The site considered here on riboflavin synthase, an enzyme from Pseudomonadota, poses a problem of mixed chemistry. It spans strands, loops and short helices, where small hydrophobic patches lie among polar side chains and exposed backbone. A binder must cover the patches while compensating any polar group that it shields from water.

Target sequence: MFTGIIAAVGHITQRTPREAGVRLSIDAGSLDLSDVALGDSIACNGVCLTVVELGPRDFKVDVSPESLSCTVGLDGSGPLNLEKALRLADRLGGHLVSGHVDGVGEVLAFDAVGDNRRLVIRAPRELARYIARKGSITVNGVSLTTNTVDGCDFAINLIPHTLDNTTLHLLAPGAKVNLEVDLIARYAERMIKADATDSEVTA

Starting nanobody: QVQLVESGGGLVQSGDSLRLSCTASGRSSGIFRLGWYRQAPGKRRELVADIIGKRFTNYADSVKGRFTISRDNTKDTVYLQMNSLKPEDTAVYYCNAALFGQYPDYWGKGTQVTVSS

This is the structural model for those sequences.
């Protein structure tokens, strides 16, 4: 489990083909690896990946073919938002994030608004019902609050702290992003649909 | 093909300042990370500072507060402002660039910085 609060920005330095998927070598940037063990999870652009090799300033993960096909940013050289998995003593600074990407969105706008940036993203149609105004969503592993929602489109105000400490300042119209909807929204829908189905059967 | 050209090195006294620059040329439109590494005689190459995009900077502990990395938004040029130089900063300084979808990174030929006491 994760929070969507990015601890460091790293980058992919090497890709090694495997029989199924790839092994990525990742420069961890400023991420402290001293408390990381083999088998631990690190979220990389919002994707929960298992550490299979450790170095002083780098680590390696294996990425399945499915993860490569359902996400963006793990198939080649590029920057990564990095977050270590929660420990029991950690603060939940953002929201509860699983590290399982729900879909890929497209950036429609990335406009300056004073010192901030207004980020507009089009979500896949199947995710729209889980995206609520003033709700939480994870974009490339970053926990963010939606300001406005219009159909499949939602807008986020990015403050300088977020721009300075994540890869989100690299976005532009046409860019693809990993999306994870709030777990609470998924469970709420399931409970509503379960109640509706029970009512139909008993009526 | 990306070529990186460093400049600004030289011989200076302890306490002086220098500004290094590195300009990328060729097919440089995919650079997401620019950085400075250094290698002193008998030591391995070490990261000094890097910048991802325009905003995310990282520094080695030994240079924090003395060195500043910056990037020209309209050019593929990265700068390293080195203040309060010490003899232990003496090294060859190398520019490094990482590009989306390309391996390995590109390296410059390096520029010598010598700090006399």
């Amino acid at each position: 489990m994760f929070t969507g609060i990015i601890a460091a920005v790293g980058h992919i330095t090497q890709r090694t083909p495997r029989e199924a998927g790839v092994r990525l070598s990742i420069d961890a940037g400023s991420l402290d690896l001293s408390d990381v063990a083999l088998g631990d999870s690190i979220a990389c652009n919002g994707v929960c990946l298992t550490v299979v090799e450790l170095g002083p300033r780098d680590f390696k993960v294996d990425v399945s073919p499915e993860s490569l096909s359902c996400t963006v940013g793990l198939d080649g050289s590029g920057p990564l938002n990095l977050e270590k998995a929660l420990r029991l003593a950690d603060r939940l600074g953002g929201h509860l994030v699983s590290g399982h990407v729900d879909g890929v969105g497209e950036v429609l706008a990335f406009d300056a608004v004073g010192d901030n940036r207004r980020l507009v993203i089009r979500a896949p149609r199947e995710l729209a019902r889980y995206i609520a105004r003033k709700g939480s969503i994870t974009v490339n592993g970053v926990s963010l609050t939606t300001n406005t929602v219009d159909g499949c489109d939602f807008a986020i105000n990015l403050i300088p702290h977020t721009l300075d400490n994540t890869t989100l300042h690299l976005l532009a119209p046409g860019a693809k992003v990993n999306l994870e909807v709030d777990l609470i929204a998924r469970y709420a829908e399931r409970m509503i649909k379960a109640d509706a189905t029970d009512s139909e059967v008993t009526a | 093909q990306v070529q990186l050209v460093e400049s600004g090195g030289g011989l200076v006294q302890s306490g002086d300042s220098l500004r290094l620059s590195c300009t990328a040329s060729g097919r440089s439109s995919g650079i997401f990370r620019l950085g400075w590494y250094r290698q002193a005689p008998g030591k391995r190459r070490e990261l000094v500072a890097d910048i991802i995009g325009k905003r995310f900077t990282n520094y080695a502990d030994s240079v924090k507060g003395r060195f500043t990395i910056s990037r020209d938004n309209t050019k593929d040029t990265v700068y390293l402002q080195m203040n309060s130089l010490k003899p232990e900063d003496t090294a060859v300084y190398y520019c490094n660039a990482a590009l989306f979808g390309q391996y390995p990174d590109y390296w410059g030929k390096g520029t010598q910085v010598t700090v006399s006491s």

Residues are numbered sequentially along each chain, without an antibody numbering scheme. All structures and outcomes here are computed, and none comes from a binding experiment. Each mutant is made from, and compared with, the current lead, which is initially the starting nanobody. Mutations always refer to the binder.

## Mutant 1: F32G

F32, in CDR1, rests against the target's H11, S77, G78 and P79. Replacing it with glycine is predicted to be very harmful, and no reliable binding mode is found. The likely cost is the loss of a broad ring that covers both strand and loop, though glycine may also loosen CDR1.

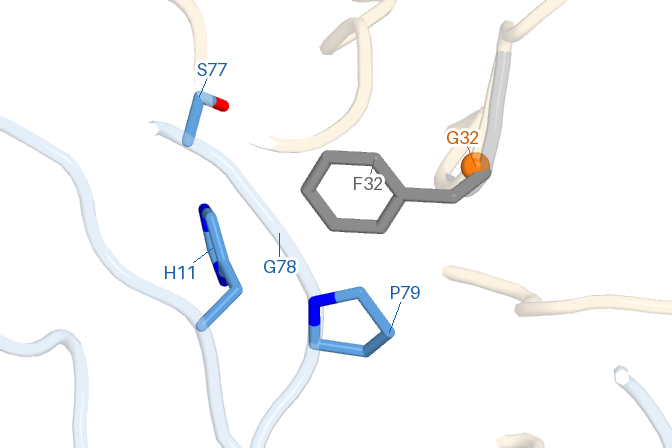
F32G laid onto the lead's pose near target H11, S77, G78 and P79, with the old side chain gray, the new one orange and target residues blue. Each close-up shows one of several predicted models, with close polar atoms joined by dashes; the text counts only contacts that most of the models share.

## Mutant 2: F32G+F100W+G101P

The same F32G is joined by changes in CDR3, where F100 lies against target G78 and P79, and G101 forms a backbone-to-backbone hydrogen bond with target S77. The mutant ranks far lower, with no convincing placement. F32G suffices for such a result, so the others cannot be judged, although proline lacks the amide hydrogen that a backbone bond may need.

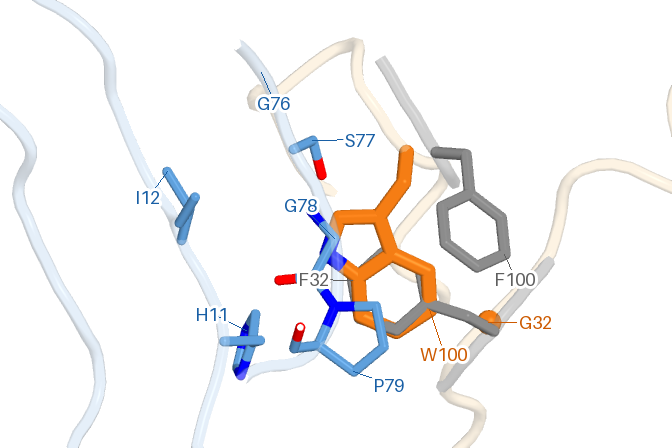
F100W and F32G on the lead's pose, with target H11, I12 and G76 to P79.

## Mutant 3: F32V+G101E+Y103N

Alongside F32 on the target's H11 and P79 patch and G101 at its S77, this mutant alters Y103. That CDR3 tyrosine spreads over target I12 to R15, G76 and S77, and hydrogen bonds to the S77 backbone. Predicted binding is much weaker, and the complex cannot be modelled with confidence. Losing two aromatic rings is a plausible cause, but the mutations are not separable.

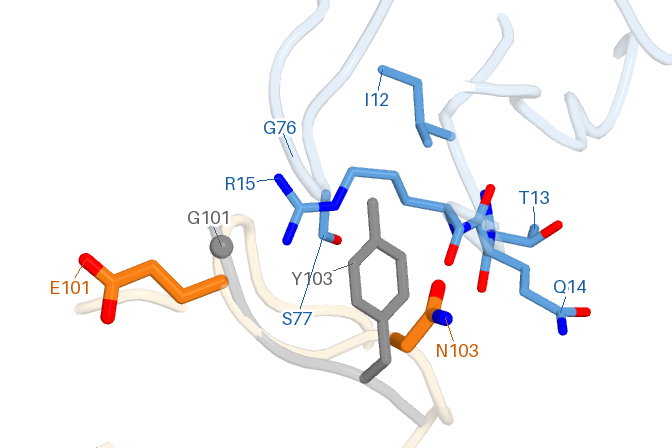
Y103N and G101E on the lead's pose, with target I12 to R15, G76 and S77.

## Mutant 4: R33I+R55H+Y103H

R33 in CDR1 leans on target H11, and Y103 covers the strand beyond it. R55 in CDR2 contacts target L163 and H169 and forms a salt bridge with D164. Together the mutations are predicted to destabilize the complex severely, leaving its geometry uncertain. Histidine is shorter than arginine and mostly neutral, so it would probably give up the salt bridge, but any of the changes could contribute.

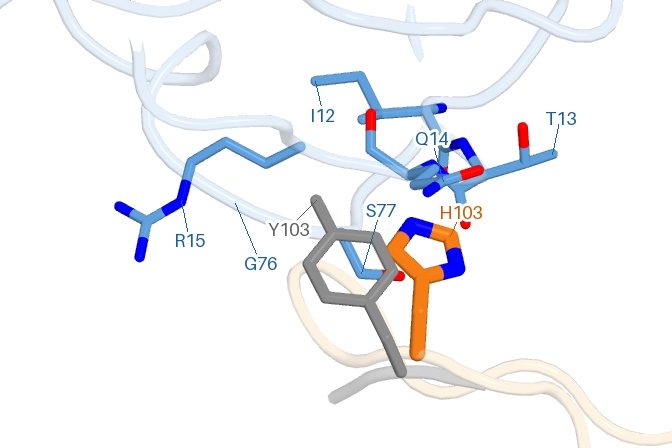
Y103H on the lead's pose, with target I12 to R15, G76 and S77.

## Mutant 5: F56Y+G101S+Y103S

F56, in CDR2, touches target A8, V9 and N165, while G101 and Y103 both hydrogen bond to target S77. The modelled interface deteriorates sharply, and no dependable pose emerges. Serine could replace little of the surface that Y103 covers, which may explain the result, although the added hydroxyls at 56 and 101 are not tested alone.

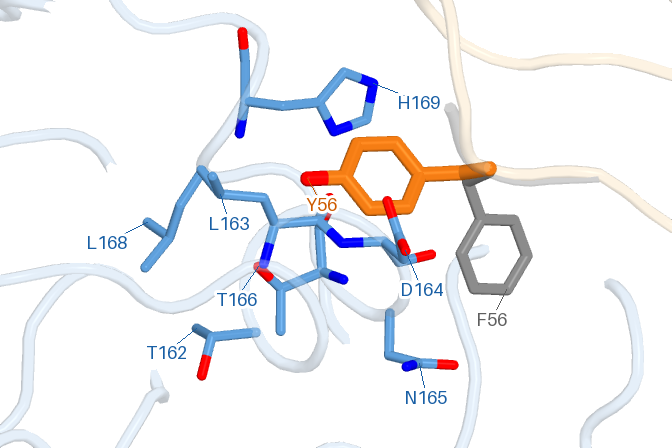
F56Y on the lead's pose, with target T162 to T166, L168 and H169.

## Mutant 6: F32N

Asparagine takes the place of the ring that lies over target H11 and S77 to P79. This mutant ranks far below the current lead and has no trustworthy docking position. A small polar amide is probably a poor substitute on a surface where phenylalanine makes broad nonpolar contact.

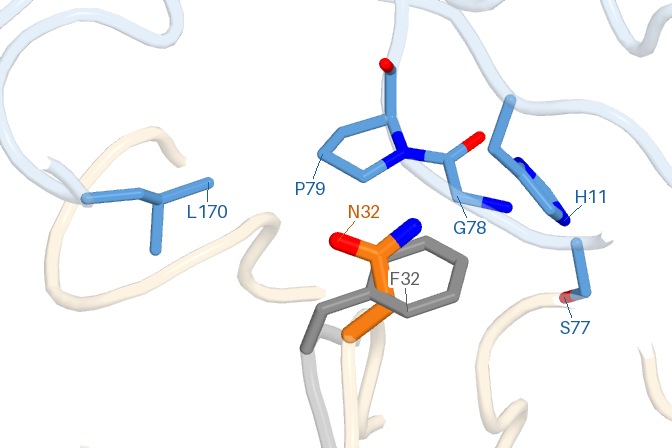
F32N on the lead's pose, with target H11, S77 to P79 and L170.

## Mutant 7: N58L

The binder's N58, in CDR2, only grazes the target's G29, S30 and R57. Leucine here is predicted to be highly harmful, with no reliable arrangement of the two chains. Such light contacts do not explain so large an effect. A greasy side chain may suit this polar edge badly, or asparagine may help shape CDR2.

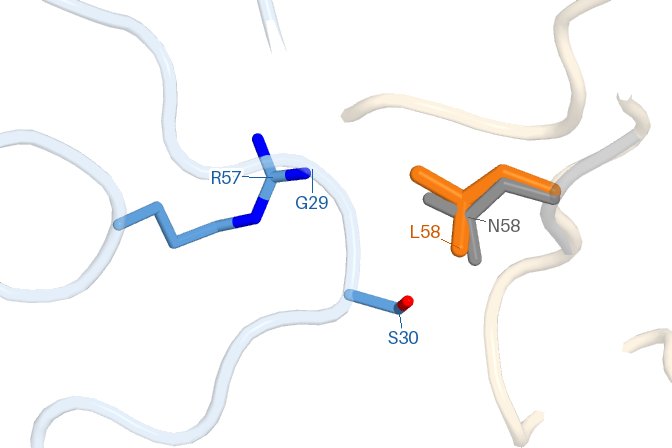
N58L on the lead's pose, with target G29, S30 and R57.

## Mutant 8: F32E+L99F+F100N

F32 and F100 both contact target G78 and P79, and L99 makes a backbone hydrogen bond to target S77. Predicted binding is far weaker with these substitutions, and the nanobody finds no well-defined position. Putting a charge and an amide in place of the rings probably removes the nonpolar cover over P79. The part played by L99F is unknown.

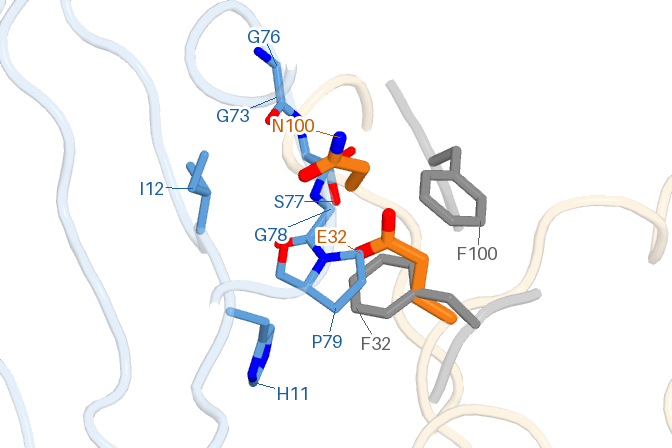
F32E and F100N on the lead's pose, with target H11, I12, G73 and G76 to P79.

## Mutant 9: F32P

Proline offers a different kind of ring in place of the one against target H11 and S77 to P79. It is predicted to destabilize the complex greatly, and the resulting placement is unreliable. Its ring folds back onto the backbone, so it presumably cannot reach as far as phenylalanine, and it may also distort CDR1.

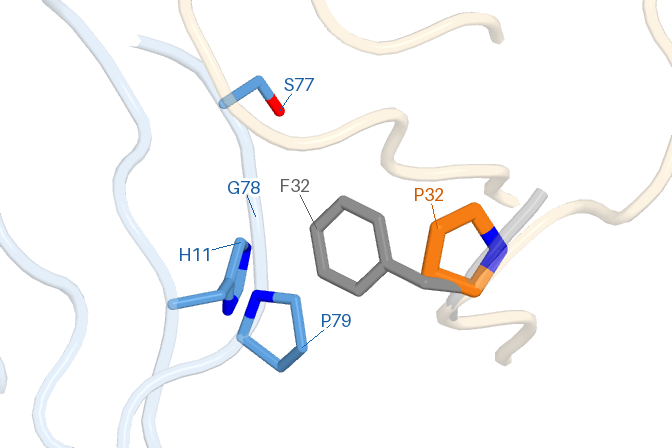
F32P on the lead's pose, with target H11 and S77 to P79.

## Mutant 10: Q102D

Q102, in CDR3, makes only glancing contact with target S77. Aspartate is predicted to be harmless, ranking about level with the current lead, which is retained. D102 brushes S77 just as lightly, and the neighboring Y103 gains a hydrogen bond to the backbone of target G76 without evident benefit. This side chain probably faces mostly water, where a charge is easily accommodated.

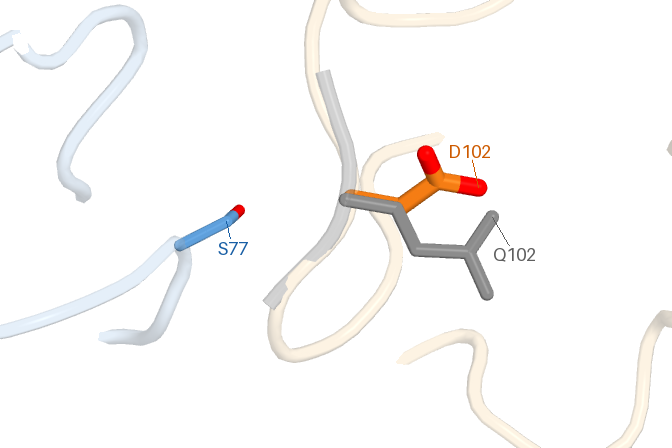
Q102D beside target S77.

## Mutant 11: A98K+F100Y+G101Q

In CDR3, A98 sits at the fringe of target H11, F100 meets target G78 and P79, and G101 pairs with the S77 backbone. The modelled interface deteriorates badly, to the point that the pose cannot be trusted. A long, charged lysine may not fit where alanine does, but the tyrosine hydroxyl or the glutamine could also be responsible.

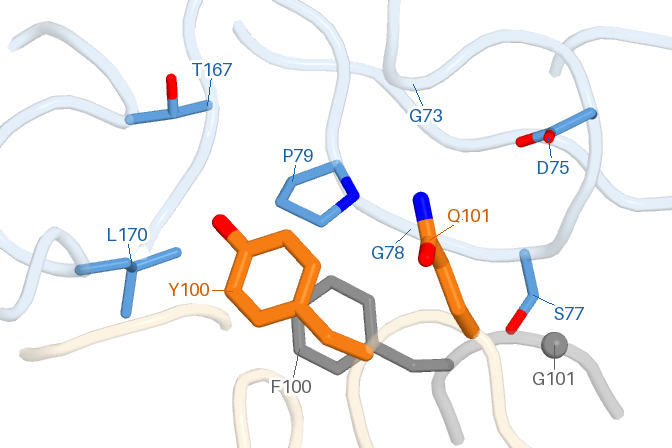
F100Y and G101Q, with target G73, D75, S77 to P79, T167 and L170.

## Mutant 12: F32L

Leucine keeps a sizable hydrophobic side chain at the position facing target H11 and S77 to P79. The mutant ranks much lower, again without a credible binding mode. Taken with glycine, asparagine and proline, this suggests that hydrophobicity alone is insufficient and that the patch favors the reach and flat face of an aromatic ring.

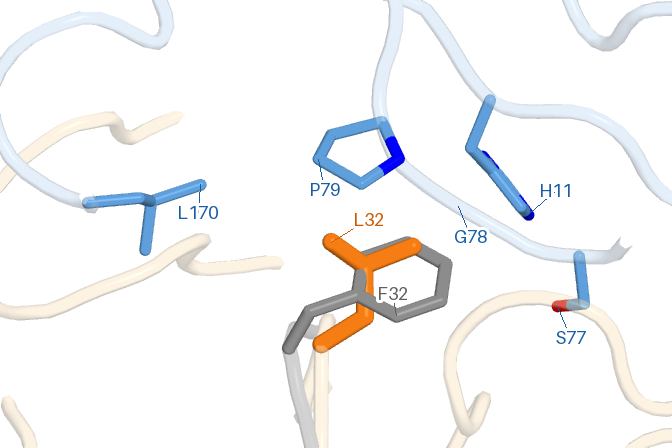
F32L on the lead's pose, with target H11, S77 to P79 and L170.

## Mutant 13: F56N

Asparagine replaces the CDR2 ring that contacts target A8, V9 and N165. Predicted binding is much stronger, and this mutant becomes the current lead.

N56 still touches V9 and now hydrogen bonds to the backbone of target D164. The contacts with A8 and N165 disappear, as does that between the binder's Y103 and target I12. A backbone carbonyl near the end of a helix often lacks a partner, which asparagine can supply and phenylalanine cannot. That bond, perhaps helped by the smaller side chain, seems to outweigh the lost packing.

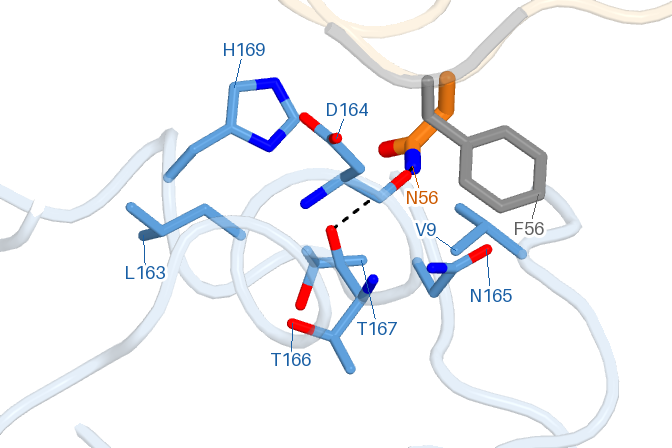
F56N, with target V9, L163 to T167 and H169.

## Mutant 14: K54T+N56H+G101N

K54 hydrogen bonds to target H169 through the backbone, N56 engages target V9 and the D164 backbone, and G101 pairs with the backbone of target S77. The combination is predicted to be helpful, and all its mutations are carried forward in the new current lead.

T54, H56 and N101 each preserve their predecessor's contacts, so these neither explain the gain nor assign it to one mutation. Histidine, like asparagine, can donate a hydrogen bond, and backbone bonds can survive a change of side chain. Position 101 evidently need not be glycine.

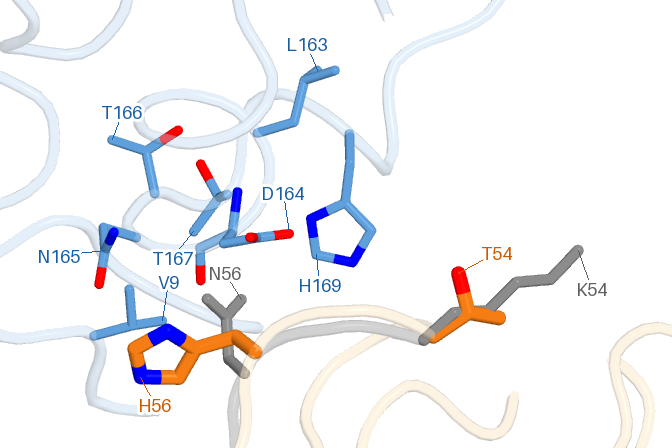
N56H and K54T, with target V9, L163 to T167 and H169.

## Mutant 15: R33T

R33 lies along target H11, next to the binder's F32. Shortening it to threonine is predicted to destabilize the complex strongly, and the binding mode becomes uncertain. Arginine's long chain and flat guanidinium group probably reach the histidine ring in a way that a short, branched residue cannot. The earlier mutant containing R33I is consistent with this, though it does not isolate the effect.

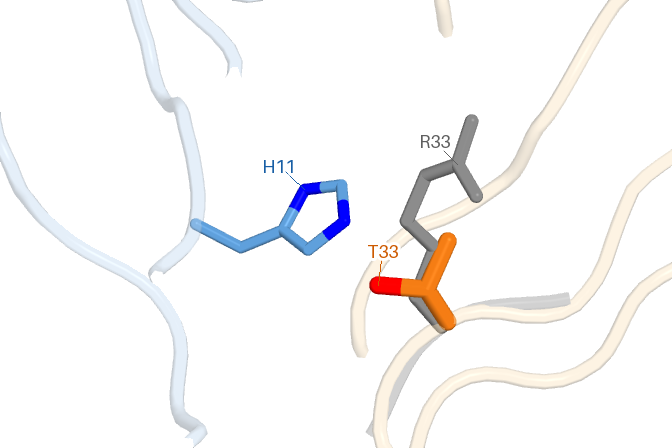
R33T on the lead's pose, beside target H11.

## Mutant 16: I52L

I52, in CDR2, contacts target V9 and makes a backbone hydrogen bond to target H169. With its isomer leucine, the design ranks lower, and the current lead stands. L52 keeps both interactions and even reaches target P79, so lost contacts are not the explanation. Isoleucine's branching close to the backbone may fit better or hold the loop more firmly.

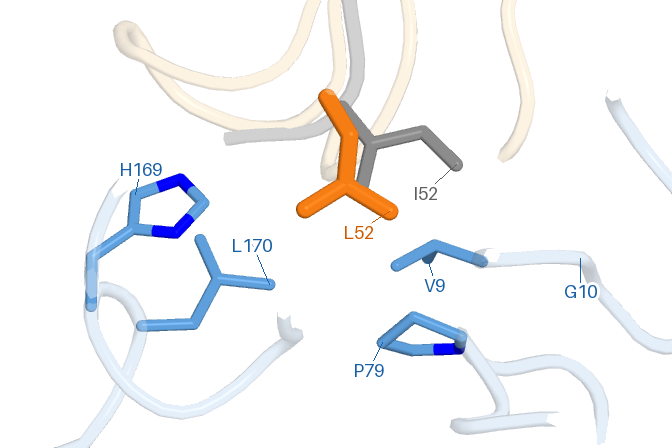
I52L, with target V9, G10, P79, H169 and L170.

## Mutant 17: G53E

G53, in CDR2, lies just within reach of target H169 and L170. Glutamate makes predicted binding far weaker, and it is not kept. E53 hydrogen bonds to H169 and presses against L170, but the nanobody now sits differently on the target. The original arrangement probably lacks room for this side chain, or needs a backbone conformation that favors glycine.

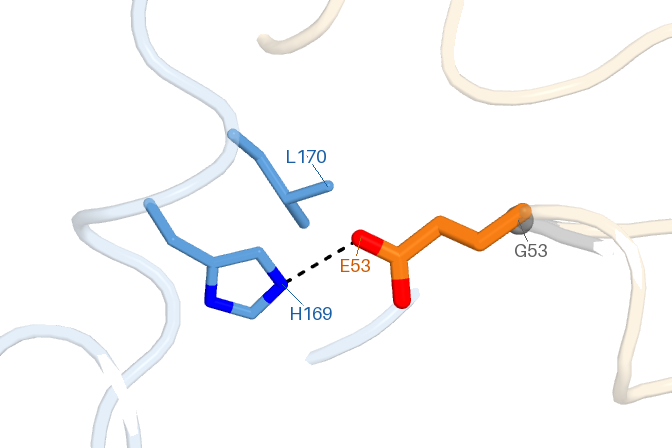
G53E with the previous binder laid onto the new pose, beside target H169 and L170.

## What the target favors

The best design overall is mutant 14, which differs from the start by K54T+F56H+G101N. It ranks far higher than the starting nanobody, and its interface is predicted with confidence.

Final sequence: QVQLVESGGGLVQSGDSLRLSCTASGRSSGIFRLGWYRQAPGKRRELVADIIGTRHTNYADSVKGRFTISRDNTKDTVYLQMNSLKPEDTAVYYCNAALFNQYPDYWGKGTQVTVSS

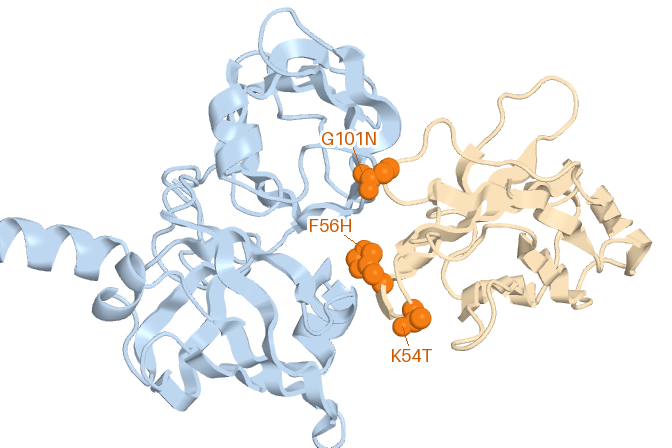
The whole final complex, with the target pale blue, the binder pale orange and side chains that differ from the start as orange spheres.

Over the target's H11 and S77 to P79, the predictions favor phenylalanine at binder position 32, with arginine beside it at 33. F100 and Y103 extend the aromatic cover, while positions 99 and 101 hydrogen bond through the backbone to target S77. These CDR3 residues are changed only in combinations, so their individual requirements are less certain. Position 102 tolerates either glutamine or aspartate.

At the target's D164 and H169, the predictions favor polar partners. The clearest gain comes from a compact hydrogen-bonding side chain at binder position 56, with asparagine or histidine reaching the D164 backbone while still touching V9. The binder's R55 supplies a salt bridge to D164, though it is never tested alone, and I52, T54 and R55 make backbone hydrogen bonds to H169. Isoleucine is preferred to leucine at 52, glycine to glutamate at 53, and asparagine to leucine at 58.

The predictions argue against removing the ring at 32, shortening 33, keeping phenylalanine at 56 or crowding 53. They also discourage assuming that a lightly touching residue is free to change, or that an added contact means a better design.